A nanobody against a GIY-YIG nuclease family protein

The starting design was a 119-residue nanobody set against a largely helical patch of its target, a GIY-YIG nuclease family protein from a Spirochaetaceae bacterium. Nothing was tested at the bench: all structures and effects on binding were computed.

Target: MNGPADWWVYVIACDDRLYTGITTDVERRLRQHRSGGVAAARFTRGADRIELRYSAAVGTRSLALRAEHRIKRLPRSAKLALIASAPDADQLLQQLLLTPTAS

Starting nanobody: QVKLQESGGGLVQPGESLTLSCAVSVRISDSFALGWYRQAPGKQREMVASIITERLTFYLDSVKGRFTVSRDNTKNTVKLQMNSLKPEDTAIYYCNARYYDGDTLYDYWGQGTQVTVSS

Predicted starting complex, target first:
């Protein structure tokens, strides 16, 4: 029921590690990660368990890239807290809009 | 078990300020998502503010710019500074701590503190 495909930011658990990415189709991307082959990211290959822990449909690719950048730079503890907080897309975008765009 | 105790509620006039404080009974770490929810009579509980880091906070639209959430891990406290209070801010305010250990999400709630802004 959507217009052009929304971009998502997501976090998956690869065994005991956390991977952040963006995609237009979270289910397909998760299958690619679980395949362990060439379509999987280098970071996720070889993991025994791959579990989706967080996702948000943030809209544009630019917004998804900004969200990805912010989340990737978080230490593991803060990534776990983000998953626990589970902000919706509007809440996450609200934070991104408050951050100065000049940097 | 984790216990949360709110304080600082009360009755105030429109435009006044209050500071809510929440004491957490265990050592909180950077893995905790901490925050405040509120529930007015006849309404669903709603997130007011959540804090992950000092630079990663989330607010309800109607309180943005008026409320500020902060945390002090060394004192095991979470605070909500509420400025420019309005009658629609009247509710029971609950402290919340969420902790995800990689497998299980733990969700802890305080007993709540009443904030009443006279109309």
């Amino acid at each position: 029921m959507n217009g052009p495909a929304d971009w998502w930011v997501y976090v998956i658990a690869c065994d005991d590690r956390l991977y952040t990415g963006i995609t237009t189709d979270v289910e397909r991307r998760l299958r690619q990660h679980r395949s362990g082959g060439v379509a999987a990211a280098r970071f996720t290959r070889g993991a025994d368990r791959i579990e989706l822990r967080y996702s948000a449909a943030v809209g544009t690719r630019s917004l998804a890239l900004r969200a990805e950048h912010r989340i990737k730079r978080l230490p593991r503890s803060a990534k776990l807290a983000l998953i626990a907080s589970a902000p919706d897309a509007d809440q996450l975008l609200q934070q991104l809009l408050l951050t100065p765009t000049a940097s | 078990q984790v216990k949360l105790q709110e304080s600082g509620g009360g009755l105030v006039q429109p435009g006044e300020s209050l500071t809510l404080s929440c004491a957490v009974s265990v050592r909180i770490s950077d893995s905790f998502a901490l925050g405040w929810y509120r529930q007015a009579p006849g309404k669903q509980r709603e997130m007011v503010a959540s804090i992950i880091t000092e630079r990663l906070t989330f607010y309800l639209d109607s309180v943005k710019g008026r409320f500020t959430v902060s945390r002090d891990n060394t004192k095991n406290t979470v605070k909500l500074q509420m400025n420019s209070l309005k009658p629609e801010d009247t509710a029971i305010y609950y402290c919340n701590a969420r902790y995800y250990d990689g497998d299980t999400l733990y969700d802890y709630w305080g007993q709540g503190t009443q904030v009443t802004v006279s109309s």

Numbering is sequential along each chain and follows no antibody scheme. The nanobody's CDR1 lay against the target's helix from S77 to S85. CDR2 reached from that helix to a second one bearing Q91 and Q95, while CDR3 covered the target's L80, I83 and A84 and hydrogen bonded to its strand residue R53. Each variant was made from the best design so far, called the reference, and compared with it. All mutations were in the nanobody, and the residues they are said to touch belong to the target.

The first variant combined D to Y at position 30, S to F at 31 and Y to E at 100. In CDR1, D30 had grazed the first helix and S31 had rested on S77. In CDR3, Y100 had lain across R53, L80, I83 and A84, hydrogen bonding to R53. Predicted binding was greatly reduced, and no reliable pose emerged. Trading a ring for a charge beside nonpolar residues may have hurt, as may the added bulk in CDR1.

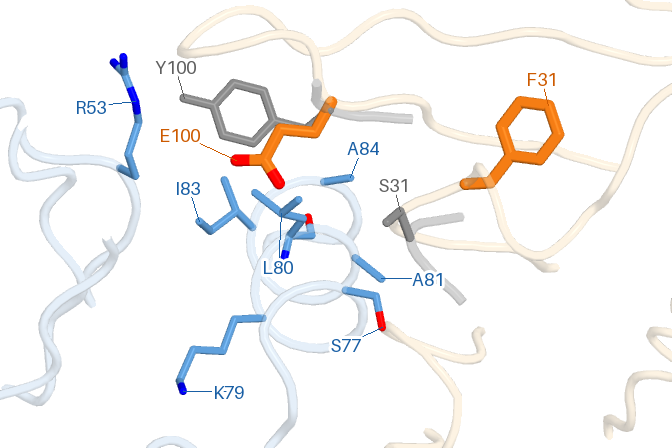
Y100E and S31F overlaid on the reference pose near target R53, S77, L80, I83 and A84, with old side chains gray, new ones orange and target residues blue. In every panel, a dashed line is a polar contact in that particular model; the discussion ignores those that don't recur across predictions.

Next came I to F at position 52, Y to E at 59 and R to M at 98. I52 in CDR2 had sat against A78, A81, L82 and S85, Y59 had brushed Q94, and R98 in CDR3 had leaned on A84. This variant came out far behind in the prediction and could not be placed with confidence. A phenyl ring may have been too large at 52, but the mutations could not be separated.

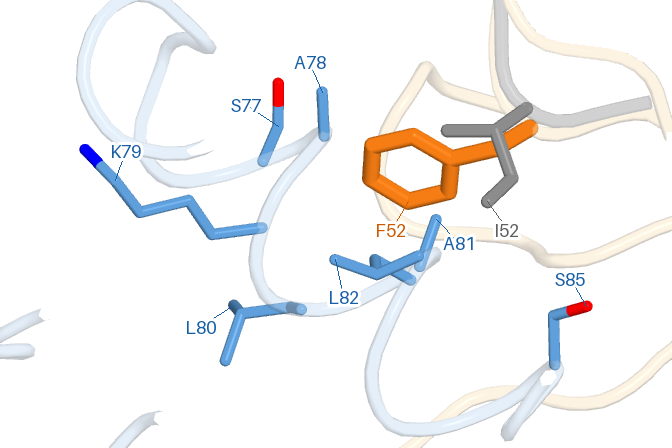
I52F overlaid on the reference pose near target A78, A81, L82 and S85.

G to A at position 102 altered a CDR3 residue whose backbone had hydrogen bonded to R53. The mutation was predicted to be helpful, and the variant became the reference. A102 only skimmed R53, and Y100 lost its hydrogen bond there, but the nanobody's D103 gained salt bridges to R49 and R53. The benefit probably came from a resettling of the loop, since the methyl group itself touched little.

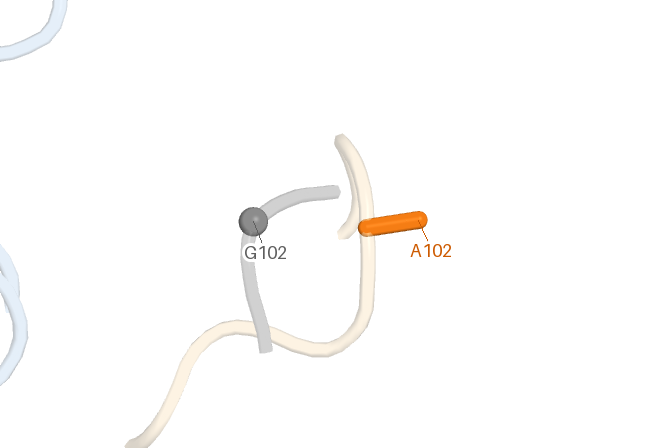
G102A, with no target residue close enough to be drawn.

L to Y at position 105 replaced a CDR3 leucine lying against A84. This was expected to reduce affinity, and the reference was kept. The tyrosine also lay against A84, so the contacts did not explain the loss.

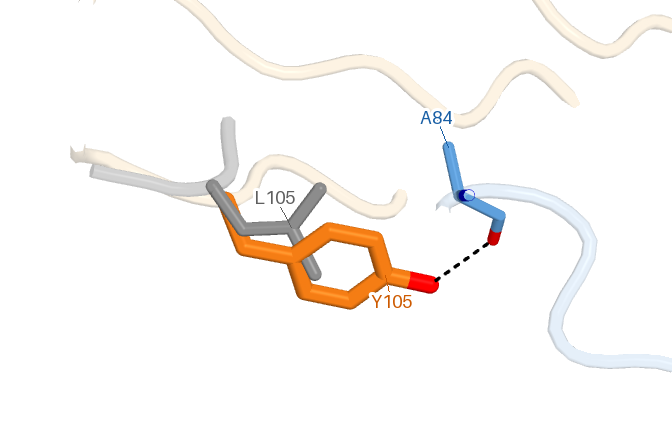
L105Y beside target A84.

L to M at position 34 changed a CDR1 residue with no lasting hold on the target. Predicted binding was essentially unchanged, and leucine stayed. Methionine likewise made no regular contact, as might be expected of a conservative exchange away from the interface.

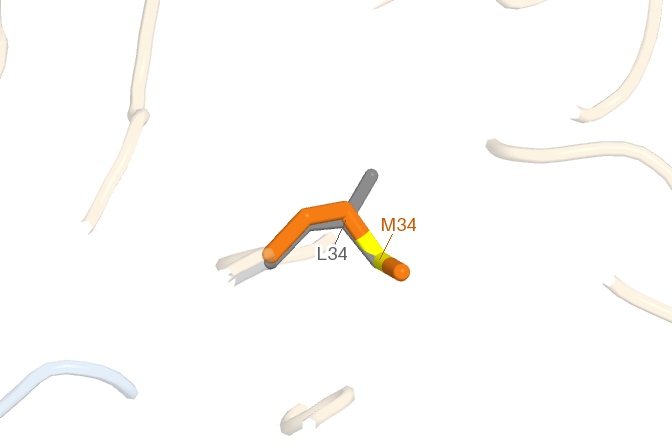
L34M, with no target residue close enough to be drawn.

Another variant joined T to N at position 53 and F to Y at 58, both in CDR2, with L to Y at 105. T53 had grazed A78, F58 had touched L82, P87, Q91 and Q95, and L105 had met A84. The result was a better predicted binder and became the reference. N53 still only grazed A78, Y58 lay against Q91, Q94 and Q95, and Y105 hydrogen bonded to the backbone of A84. The backbone of the nanobody's Y59 also bonded to Q94, while the salt bridge from D103 to R49 was lost. Tyrosine's polar tip may have suited the glutamines, though no mutation could be credited alone. Y105, unfavorable by itself, was evidently acceptable in this company.

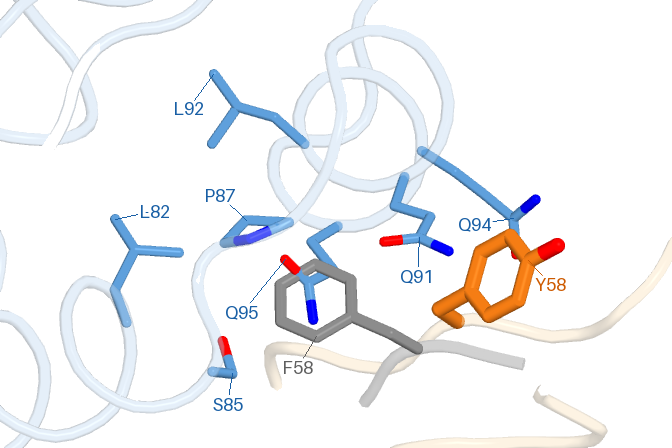
F58Y among target L82, P87, Q91, Q94 and Q95.

N to M at position 53 was then combined with three CDR3 mutations: Y to W at 99, A to G at 102 and D to E at 107. N53 had just reached A78 and Y99 had just reached A84, while A102 and D107 had no persistent contacts. The set came out ahead in the prediction and was adopted as the reference. M53 settled against P75 and A78, whereas W99 and G102 touched the target only lightly and E107 stayed clear. The salt bridge from D103 to R53 and the hydrogen bond from Y105 disappeared. A flexible, nonpolar side chain covering proline and alanine was a plausible source of the gain, although it was not tested separately.

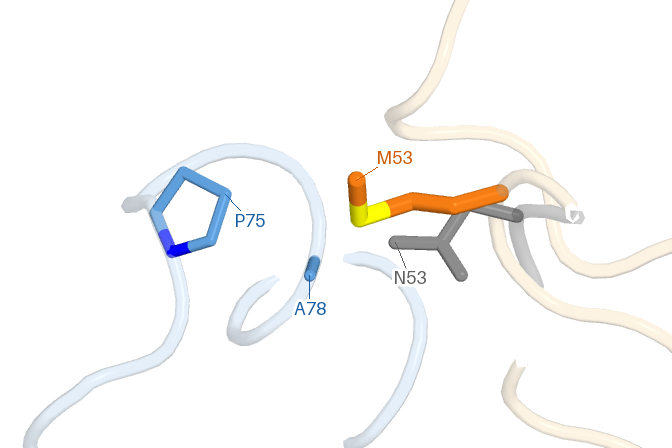
N53M beside target P75 and A78.

S to G at position 31 removed the small side chain resting on S77. The mutation was predicted to be harmless but no advance, so serine remained. Glycine kept only faint contact with S77 and A81, suggesting that the serine had contributed little.

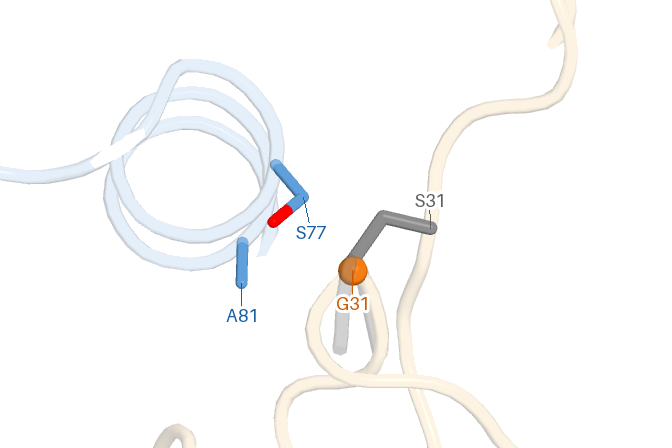
S31G near target S77 and A81.

The next variant carried I to V at position 52, T to R at 57 and Y to N at 100. I52 had covered A78, A81 and L82, and T57 had brushed Q94 and Q95. Y100 had spanned L80, I83 and A84 and was again bonded to R53. Predicted binding fell sharply. V52 held only A81, and N100 scarcely reached R53 and L80, although R57 formed a hydrogen bond with Q95, backbone to backbone. Shrinking two side chains probably gave up more nonpolar contact than that bond could repay.

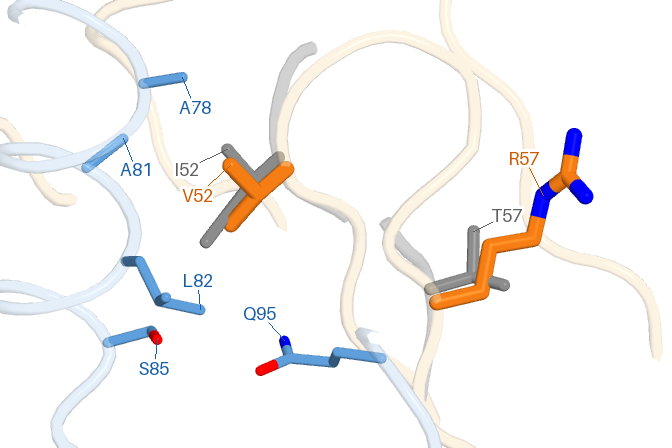
I52V and T57R near target A78, A81, L82, S85 and Q95.

R to Y at position 98 replaced an arginine that leaned on A84 and hydrogen bonded to the backbone of S85. It was expected to reduce affinity greatly, and the model found no convincing arrangement for the complex. Arginine can offer hydrogen bonds to the exposed carbonyls at the end of a helix, a role that a rigid ring probably could not fill.

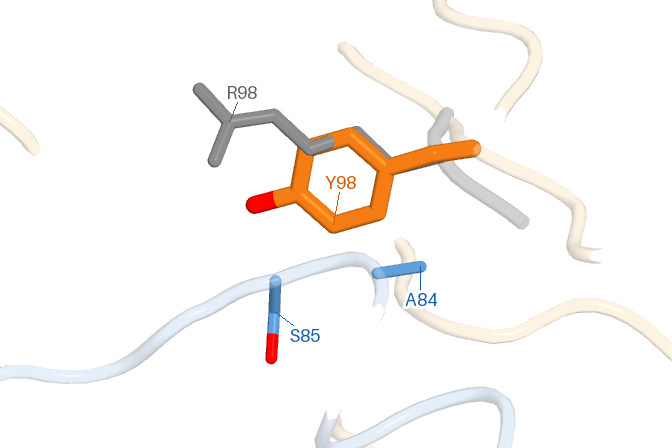
R98Y overlaid on the reference pose near target A84 and S85.

A to Y at position 33 enlarged a CDR1 residue that sat against A81. The variant was a much poorer predicted binder. Y33 touched S85 instead of A81, suggesting that the ring could not fit where the methyl group had approached the helix.

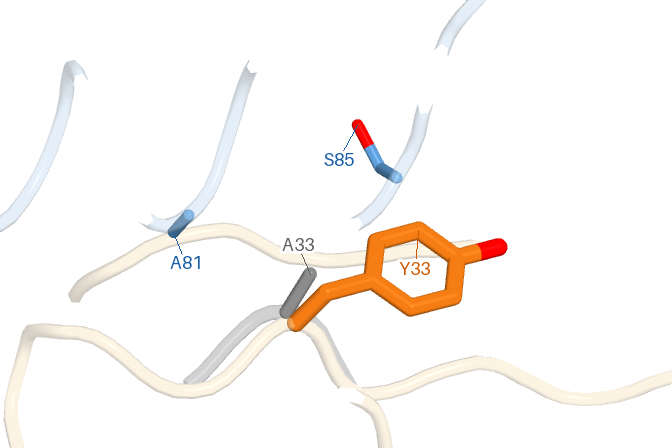
A33Y near target A81 and S85.

Four mutations were then made together: S to I at position 31, A to S at 33, R to Y at 55 and Y to H at 58. S31 had met S77, A33 had met A81, R55 had skimmed Q95, and Y58 had lain against Q91 and Q94. The combination was predicted to be very harmful and gave no trustworthy pose. Contacts with both helices were altered at once, leaving the cause uncertain.

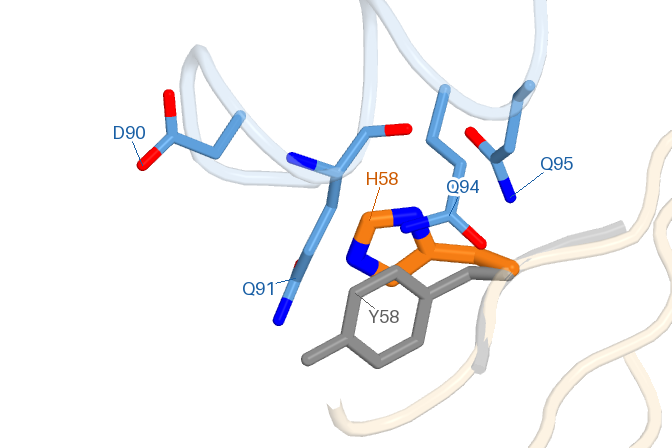
Y58H overlaid on the reference pose near target Q91, Q94 and Q95.

Y to N at position 58 was tried with Y to F at 100 and G to R at 102. Y58 had touched Q91 and Q94, Y100 had bonded to R53 while covering L80, I83 and A84, and G102 had brushed R53 and L80. The variant came out behind in the prediction. N58 touched Q91, Q94 and Q95 and bonded to the backbone of Q91, and D103 regained its salt bridge to R53. F100 kept only I83 and A84, and R102 found no stable partner. The new polar contacts apparently did not offset the cost, perhaps that of losing the ring at 58 or placing a positive charge near the target's R53.

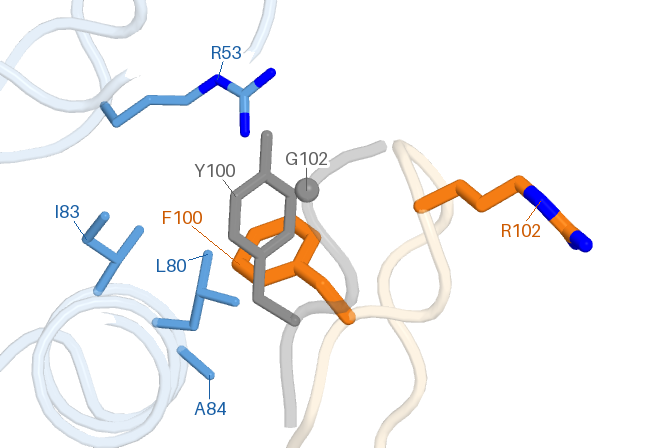
Y100F and G102R near target R53, L80, I83 and A84.

D to E at position 103 lengthened a CDR3 side chain that had no regular target contact in this reference. Predicted binding was much reduced, with no dependable pose. The contacts offered no explanation for so large an effect from one methylene group.

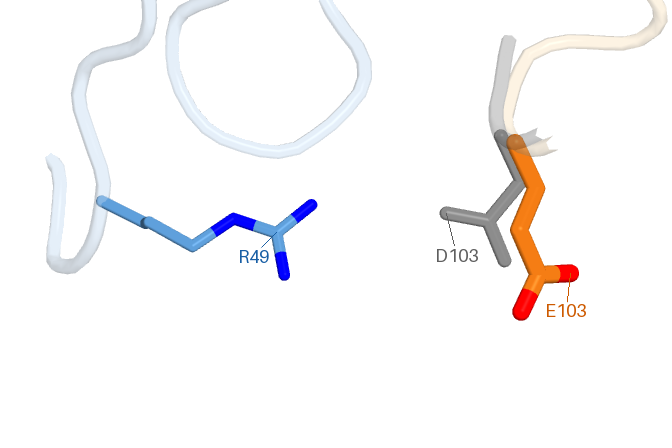
D103E overlaid on the reference pose near target R49.

Y to P at position 58 exchanged the ring lying against Q91 and Q94. This was predicted to be severely harmful, and the nanobody's placement became uncertain. Proline removes both the aromatic surface and a backbone hydrogen bond donor, so it may have distorted this stretch of CDR2.

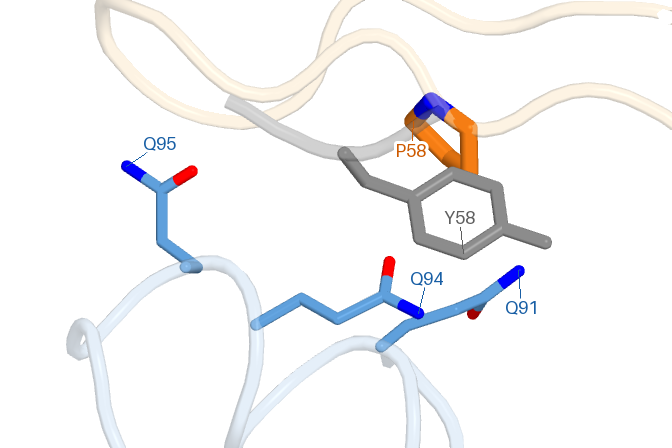
Y58P near target Q91, Q94 and Q95.

Y to F at position 100 was then made alone, removing the hydroxyl from the residue that bonded to R53 and covered L80, I83 and A84. The variant came out about level in the prediction, and tyrosine was retained. F100 lost R53 and L80 but kept I83 and A84, so the ring seemed to matter more than the hydrogen bond. This also pointed to N58 or R102 as the likelier liability in the earlier variant containing F100.

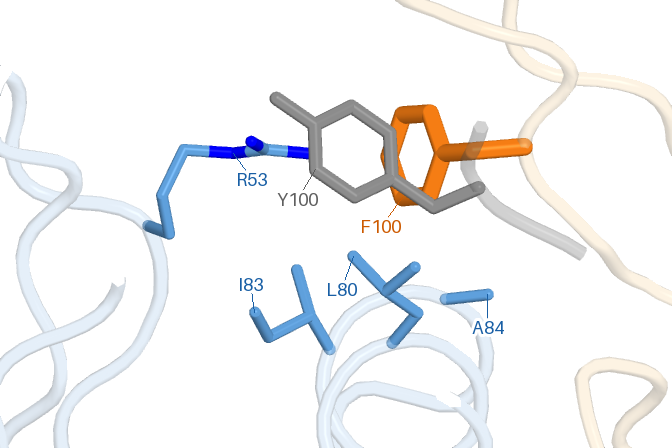
Y100F near target R53, L80, I83 and A84.

A further variant combined S to M at position 31, M to I at 53, Y to L at 59 and G to W at 102. S31 had touched S77, M53 had covered P75 and A78, the backbone of Y59 had bonded to Q94, and G102 had grazed R53 and L80. It was a far poorer predicted binder and lacked a credible pose. Crowding at 31 or 102 and a shorter reach at 53 were all possible causes.

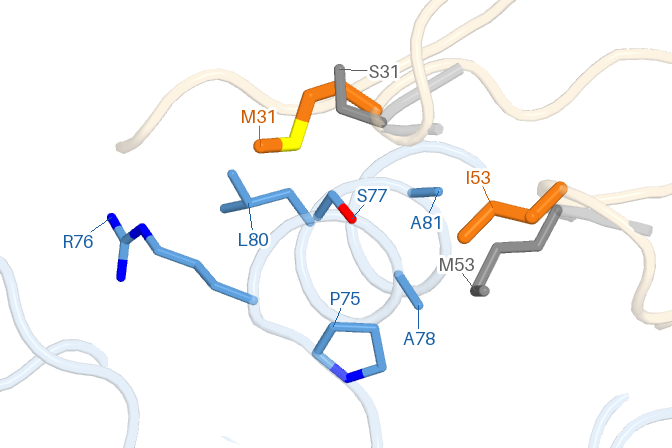
S31M and M53I overlaid on the reference pose near target P75, S77, A78 and A81.

D to K at position 30 was combined with Y to N at 58 and Y to W at 100. D30 had brushed S77, A78 and A81, Y58 had met Q91 and Q94, and Y100 had spanned R53, L80, I83 and A84. These mutations were expected to reduce affinity severely, and no clear binding mode was found. N58 had appeared before with a milder loss, which cast suspicion on the charge reversal or the larger ring.

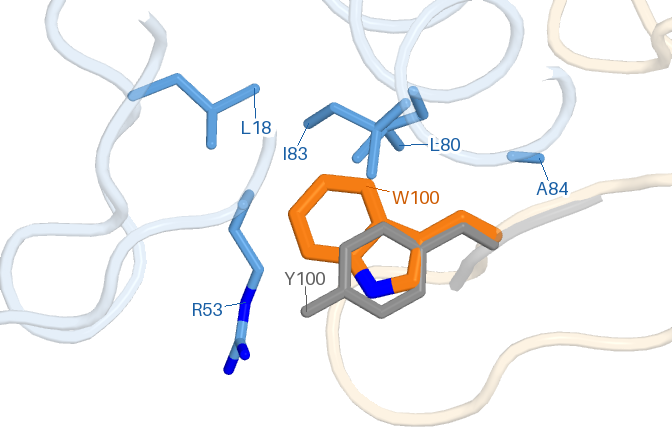
Y100W overlaid on the reference pose near target R53, L80, I83 and A84.

S to A at position 31, I to L at 52 and Y to V at 105 altered the residues touching, respectively, S77, the patch of A78, A81 and L82, and A84. The variant finished far behind in the prediction, without a reliable pose. Since glycine had been tolerated at 31, the changed branching at 52 or the smaller side chain at 105 was the likelier cause.

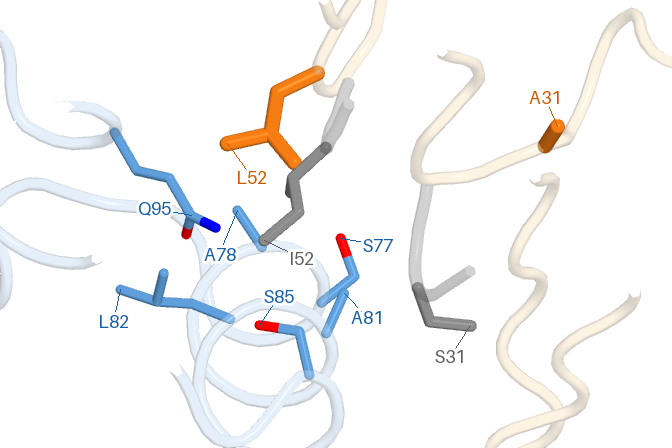
I52L and S31A near target S77, A78, A81, L82 and S85.

The best design overall was the reference that introduced M53. It was a far better predicted binder than the start, and its interface was modelled with confidence. It differed from the start by M53, Y58, W99, Y105 and E107, position 102 having returned to glycine.

Final nanobody: QVKLQESGGGLVQPGESLTLSCAVSVRISDSFALGWYRQAPGKQREMVASIIMERLTYYLDSVKGRFTVSRDNTKNTVKLQMNSLKPEDTAIYYCNARWYDGDTYYEYWGQGTQVTVSS

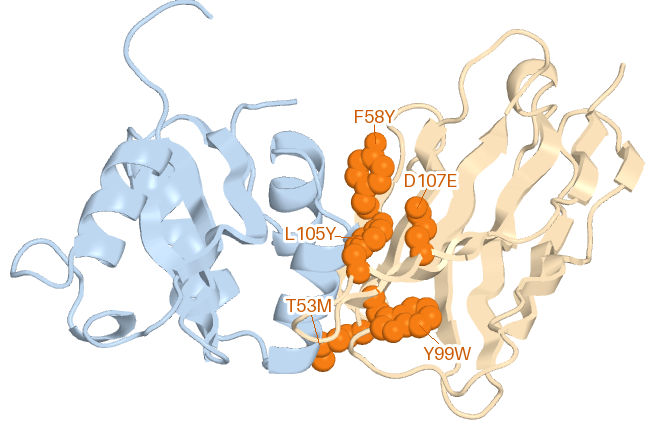
The final complex, with the target pale blue, the nanobody pale orange and side chains that differ from the start shown as orange spheres.

For this target, the predictions favor close nonpolar cover of the alanine-rich helix. On the nanobody, that means small residues at 31 and 33, isoleucine at 52 against the target's A78, A81 and L82, and methionine at 53 over P75 and A78. They also favor tyrosine or phenylalanine at 100 over I83 and A84, arginine at 98 to reach the backbone of S85, and tyrosine at 58 against Q91 and Q94. Support for positions 52 and 53 comes only from combined mutations, and the value of tyrosine at 105 depended on context. The predictions argue against tyrosine at 33 or 98, proline at 58 and glutamate at 103, and less directly against bulk at 31 or 102 and small polar residues at 100. Individual hydrogen bonds and salt bridges came and went without consistently tracking predicted binding, so they appear a poor trade for a snug fit against the helix.